# Fitting a helical minibinder to an NTF2-family protein

A binder for this site had to satisfy several kinds of chemistry at once. The target, a nuclear transport factor 2 family protein from Hyphomicrobiales, presented proline-rich loops, small hydrophobic patches, exposed backbone groups and a short helix bearing acidic side chains. A 75-residue minibinder met this mixed surface with its second helix.

Target sequence: MPMFEDQIWRSEERLWLEGPAAYGELLHELCVMVFPAPVGILQGDAIIESLRGVPRWQGVTMTDKLLREPNSDTAMLAYKAEGRRQGSPPYHAYCSSSYVRRGDRWQMTHHQQTPAG

Starting binder sequence: SDADEEDDAEYERYRAYLDEMFERKLEEVKREAAEKGLSDEVVEQAAFINLQMKNALLAKKRVKIRERRRRRRAQ

This is the structural model for those sequences.
């Protein structure tokens, strides 16, 4: 099993739990994210700017995890997320992400959340 | 320029609209929480969600305006 799979899942987790610096490290410059209305599609600086002053998730659990590699430089993820903040009801979503390899690093190119109630 | 000033005015009108809209939404959450005896953390989470949405919408507006200015200057 290539250790890239573990790196990619760790990166996904970091993007839930950590702030803008992690986004600057882990996002491909062409990354797009898709959220329900009214936010819709975010790209470029808008992704990182959306986090300004917003506490990140304190915990995340990822289940039903699936990773596919269409080629050696591309990965696609699907999973169910449970995002948690102390004292608040958990947030549930089905998520998809994609990553591309750049040298020895993997950077996110797409992320979408479909709230699951 | 006059076009740049109109862009800035457009942004500030949009910001004011979003500020008012999200303020009303949070007041509704506070009212409902008081009626149902819900915890302060429920209201606090709603405030964080609203802040992220407002930030995202304002960021998209800034990008739109920046691209409009760039196209004008490239003529």

All structures and outcomes described here came from computation, and no affinity was measured. Each variant was made from the current lead, the best design up to that point, and compared with it. Edits always refer to binder residues.

## The middle of the helix and its loop-facing end

The first variant combined A56S and L57W. Binder A56 had rested against target V39 and L42, and L57 against target P38. The variant's predicted affinity fell sharply, and no reliable bound arrangement emerged. A hydroxyl may have suited the hydrophobic patch poorly, or tryptophan may have been too bulky beside the proline, but the two effects could not be separated.

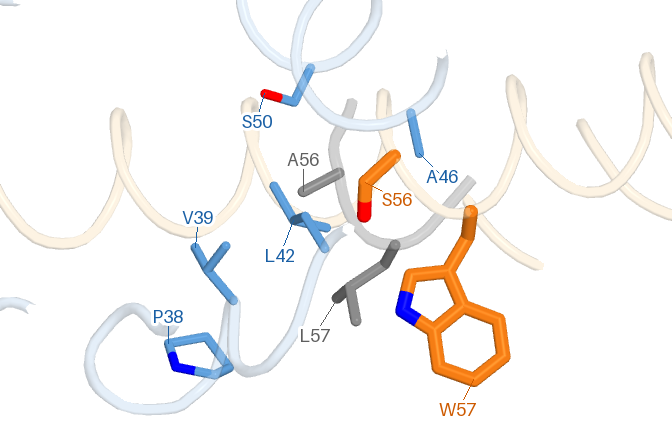
A56S and L57W near target P38, V39, L42, A46 and S50, with old side chains in gray, new ones in orange and target residues in blue. Each close-up shows one of several predicted models, with close polar atoms joined by dashes; the discussion ignores those that don't recur across predictions.

Next came E6A, in the first helix, and E44N, in the second. Neither glutamate had made a lasting contact with the target. The calculations indicated that the pair favored complex formation, and both edits were carried forward in a new lead. A6 remained out of contact, whereas N44 hydrogen-bonded to the backbone of target G87. Binder F48 also reached target R85, although Q52 left target V54. Asparagine's amide can donate a hydrogen bond, unlike a carboxylate, which offered a plausible explanation, but neither edit was tested alone.

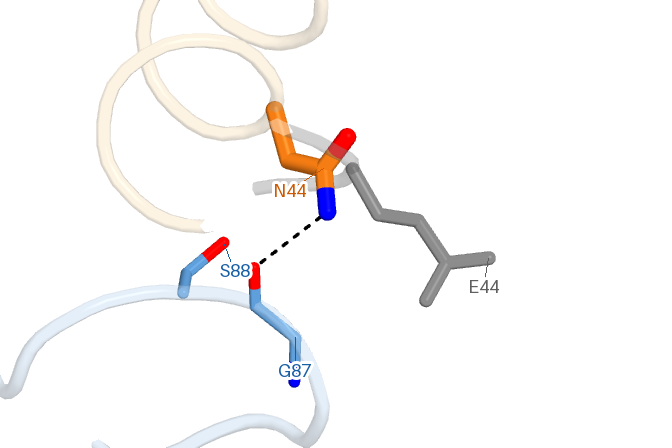
E44N beside target G87 and S88.

Q45V and I49W were tried together. Binder Q45 had lain against target S88 and P89, and I49 against target P38. The pair was predicted to weaken binding and was dropped. V45 touched only P89, W49 lay against target Y91 instead of P38, and binder E41 and L51 lost their contacts with target G87 and G53, respectively. The shorter valine may have covered the loop less well, or the large indole may have shifted the helix.

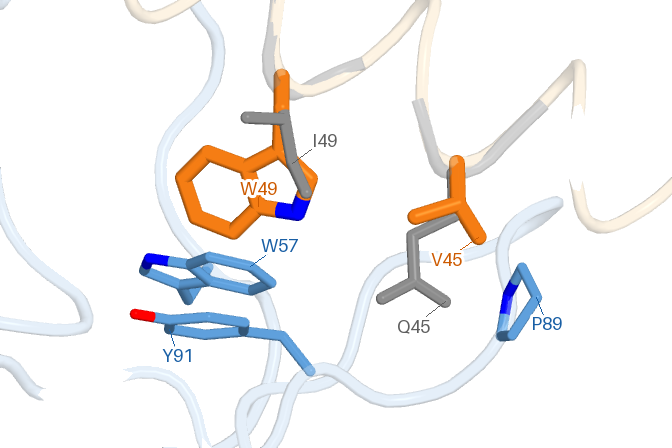
Q45V and I49W with target W57, P89 and Y91, with the old binder superimposed on the new pose.

## Along the length of the binding face

The next variant carried F48E and A59H. Binder F48 had sat against target P55 and R85, and A59 against A46 and E49 of the target helix. The combination was computed to be strongly unfavorable for binding, with no dependable model of the complex. Glutamate might have been expected to pair with R85, but it also put a charge against a proline ring. Histidine, meanwhile, may have needed more room than there was between the helices.

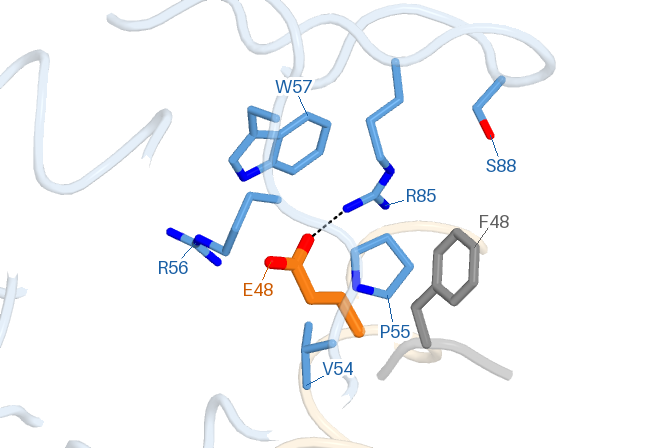
F48E among target V54, P55, R56, W57, R85 and S88.

E41P and K60Q altered widely separated contacts. Binder E41 had lain along target G87, S88 and P89, while K60 had hydrogen-bonded to the backbone of target I41. Predicted affinity was about the same, so the lead was unchanged. P41 still touched S88 and P89, and Q60 only grazed I41 and L42. Neither the glutamate's charge nor the lysine's hydrogen bond appeared essential.

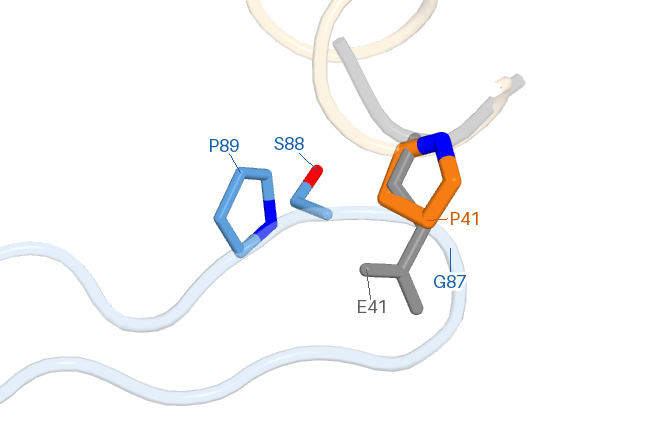
E41P beside target G87, S88 and P89.

F48L was then paired with K60E, replacing the ring that met target P55 and R85 and the amine that bonded to target I41. The calculations indicated that the pair was roughly neutral toward complex formation, and it was not kept. L48 preserved both contacts, E60 had no persistent partner, and binder N44 gained a hydrogen bond to target S88. Leucine apparently supplied enough nonpolar surface, and even a charge reversal at position 60 was tolerated in this pairing.

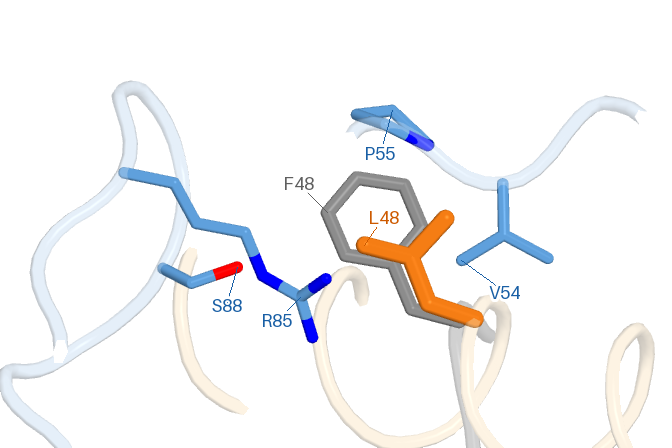
F48L with target V54, P55, R85 and S88.

L51I and A59L followed. Binder L51 had touched target G53 and V54, and A59 had faced target A46 and E49. Together the edits were predicted to weaken binding severely, and the binder could not be placed with confidence. This was another large loss involving a bigger residue at position 59, consistent with a tight fit there. However, isoleucine branches close to the backbone and could itself have disturbed the packing at position 51.

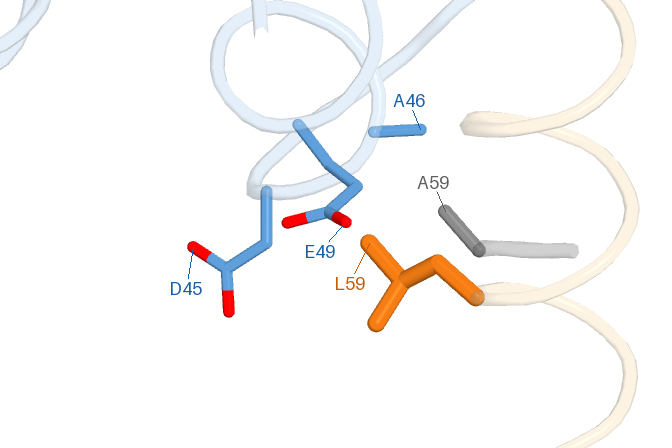
A59L facing target D45, A46 and E49.

E41F and Q45D both changed residues lying on the same target loop, where E41 had touched G87, S88 and P89, and Q45 had touched S88 and P89. The pair was unfavorable for predicted binding and was discarded. D45 formed a salt bridge with target R85 and still touched P89, but F41 retained only G87, and binder N55 lost a hydrogen bond to the backbone of target S50. An exposed salt bridge may have been poor compensation for a looser fit along the loop.

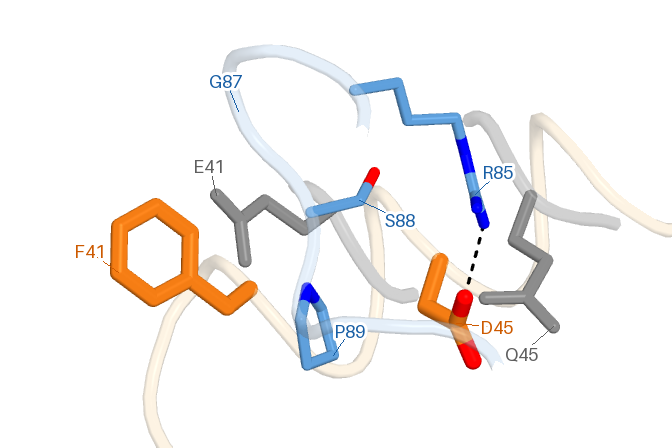
Q45D and E41F with target R85, G87, S88 and P89.

## The first helix and the flanks of the interface

E20A removed a glutamate in the binder's first helix that had no regular contact with the target. The variant's predicted affinity was essentially maintained, and the lead stayed as it was. A20 made no contact either, as expected for a position away from the interface.

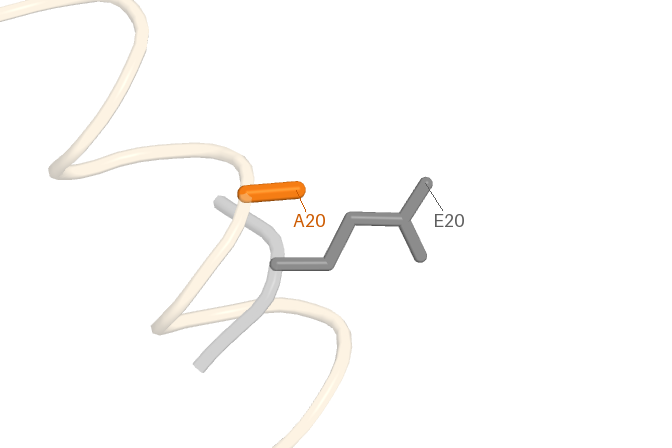
E20A, with no target residue close enough to be drawn.

K60F replaced the lysine that had bonded to the backbone of target I41. The calculations indicated little effect on complex formation, and the edit was not adopted. F60 settled against target L42 and A46, and binder Q52 gained a hydrogen bond to target S50. Because glutamine and glutamate had also been tolerated at position 60, the simplest reading was that it contributed little whatever its chemistry.

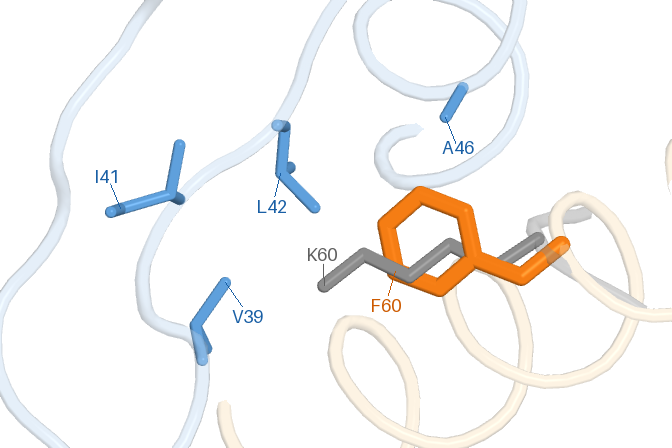
F60, from the K60F edit, near target V39, I41, L42 and A46.

F48R and R62E were made together. Binder F48 had contacted target P55 and R85, and R62 had formed a salt bridge with target E49. The pair was predicted to weaken binding greatly, leaving no credible bound model. Each edit could have created repulsion, with R48 near target R85 and E62 near target E49. Both charged replacements of F48 had now appeared in variants that fared very poorly, although always alongside another edit.

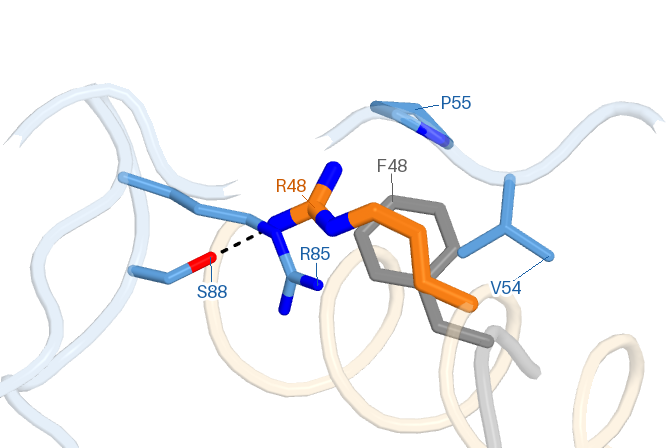
F48R with target V54, P55, R85 and S88.

## The central loops and the target helix

N50H changed a binder asparagine that had made no consistent contact with the target. The edit was computed to be favorable for binding and joined the lead. H50 lay against target P38, and binder Q52 gained a hydrogen bond to target S50. A flat imidazole can pack well against a proline ring, which may explain the gain. The Q52 bond was a less convincing cause, since it had also appeared with K60F without benefit.

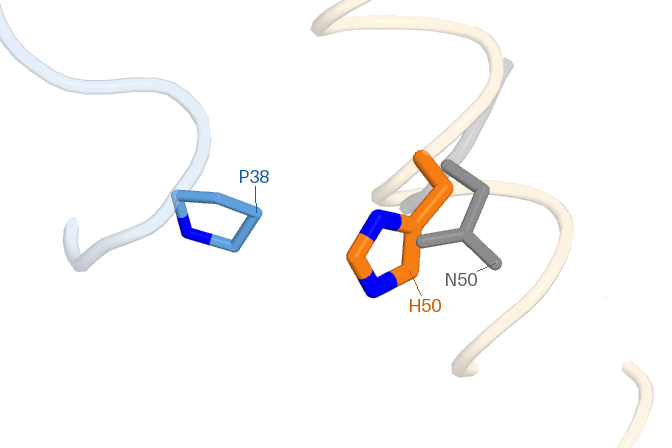
N50H beside target P38.

N55Q added one methylene to a binder side chain that had touched target S50 and hydrogen-bonded to the backbone of target S50 and R52. The variant's predicted affinity increased, and it became the current lead. Q55 kept the bond to R52 and traded S50 for packing against target V54. Elsewhere, binder Q45 bonded to the backbone of target P89 and P90, and F48 reached V54, while binder I49, L51 and Q52 lost contacts with target P38, G53 and V39, respectively. The longer amide seemed to let the helix settle into a better overall position.

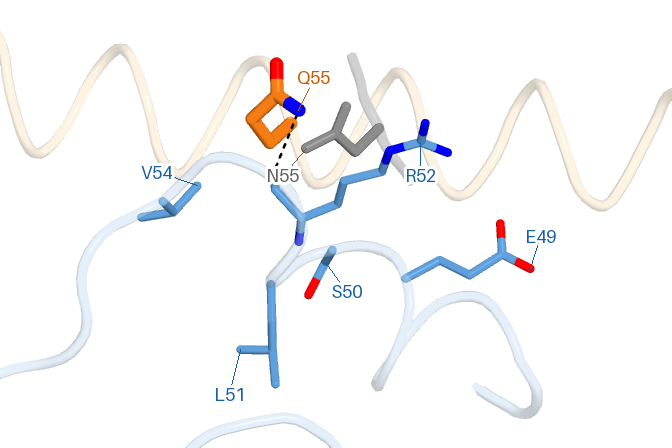
N55Q among target E49, S50, L51, R52 and V54.

K60I was tested in this new setting, where binder K60 had bonded to the backbone of target V39 and I41 and touched L42. It had no appreciable effect on predicted binding and was not kept. I60 retained only the L42 contact. The lysine's hydrogen bonds again seemed dispensable, perhaps because water could satisfy the same backbone groups.

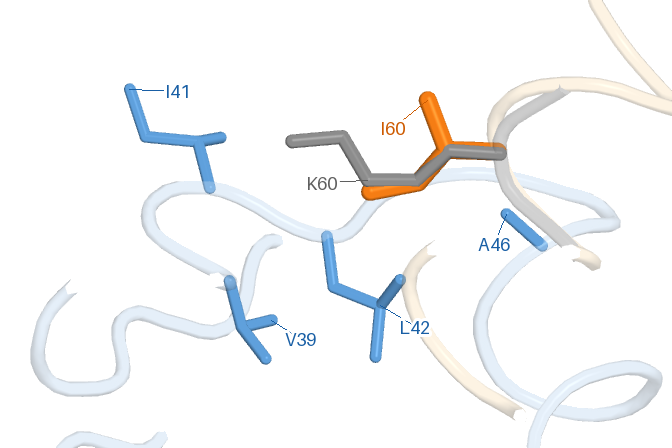
K60I near target V39, I41, L42 and A46.

Q55K was combined with L57Q. Binder Q55 had bonded to the backbone of target R52 and touched V54, and L57 had covered target P38. The pair was strongly unfavorable for predicted binding, and no trustworthy placement was found. Lysine could have brought a positive charge close to R52, while glutamine put a polar group on the proline. Either might have been responsible.

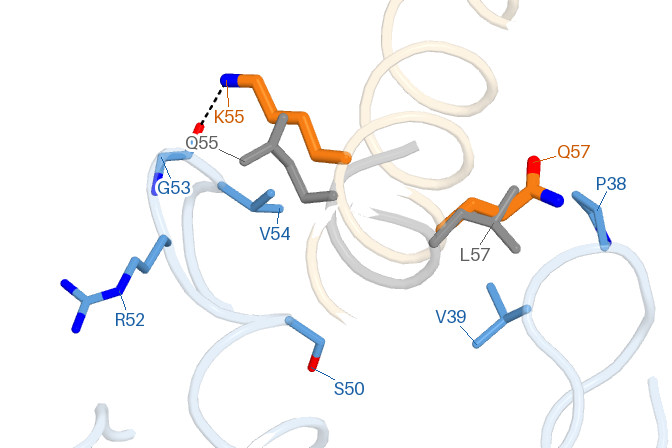
Q55K and L57Q with target P38, V39, S50, R52, G53 and V54.

R62L and R66K changed the binder arginines facing the target helix. R62 had formed a salt bridge with target E49 while lying near the like-charged R52, and R66 had paired with target D45 and E49. Predicted affinity held about level, and the lead was retained. L62 rested on E49, K66 had no lasting partner, and binder Q55 moved its hydrogen bond from the backbone of R52 to that of E49. The salt bridges apparently added little, or their loss was offset by relief of the repulsion with R52.

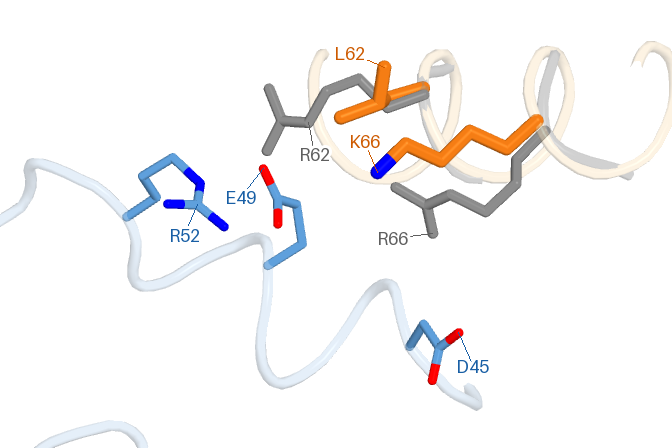
R62L and R66K with target D45, E49 and R52.

F48L was then tested alone, with binder F48 now touching target V54, P55, W57 and R85. The calculations indicated that it was about neutral toward complex formation, and phenylalanine stayed. L48 kept only P55 and R85, while binder N44 bonded to target S88, and Q52 touched V54 and bonded to R85. As before, an aromatic ring seemed unnecessary, perhaps because neighboring residues made up the difference.

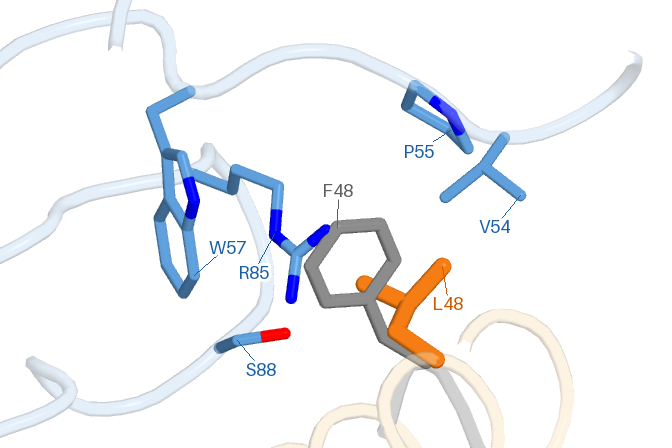
F48L with target V54, P55, W57, R85 and S88.

## The assembled interface

The best design carried E6A, E44N, N50H and N55Q. It was predicted to bind far better than the starting design, and its interface was modelled with confidence.

Final binder sequence: SDADEADDAEYERYRAYLDEMFERKLEEVKREAAEKGLSDEVVNQAAFIHLQMKQALLAKKRVKIRERRRRRRAQ

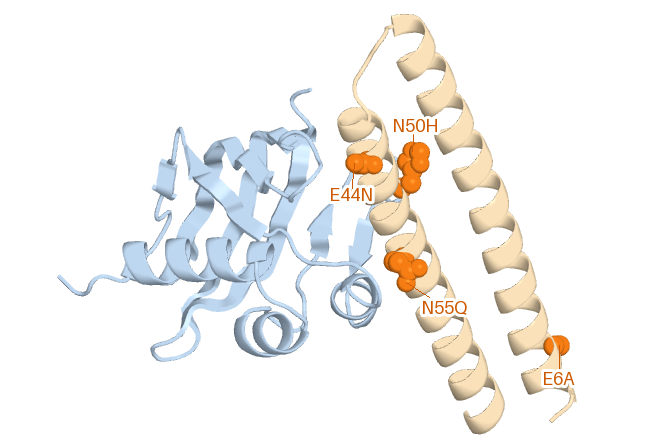
The whole final complex, with the target in pale blue, the binder in pale orange and side chains that differ from the start as orange spheres.

The predictions favored a helix that met the target's backbone with neutral amides. Glutamine at binder position 55 reached target R52 and V54, and outperformed asparagine in a direct comparison. N44 and Q45 bonded to the target loop running from G87 to P90, although their support came from paired edits. Histidine was preferred to asparagine at position 50, though its contact with target P38 was not a steady feature of the final model.

Nonpolar side chains carried the rest of the central interface. Binder position 48 accepted phenylalanine or leucine against target P55 and R85, L51 met target V54, and M53 and L57 covered target P38. Alanines at positions 56 and 59 sat close to target V39 and L42 and to the target helix, respectively. Positions 41 and 60 were more forgiving, and the salt bridges from 62 and 66 could be given up together.

The predictions argued against charge at binder positions 48 and 55, an acid at 62, larger residues at 56 and 59, and tryptophan or a polar side chain at 57. Each of these cautions rested on paired edits, so they marked likely risks rather than isolated causes.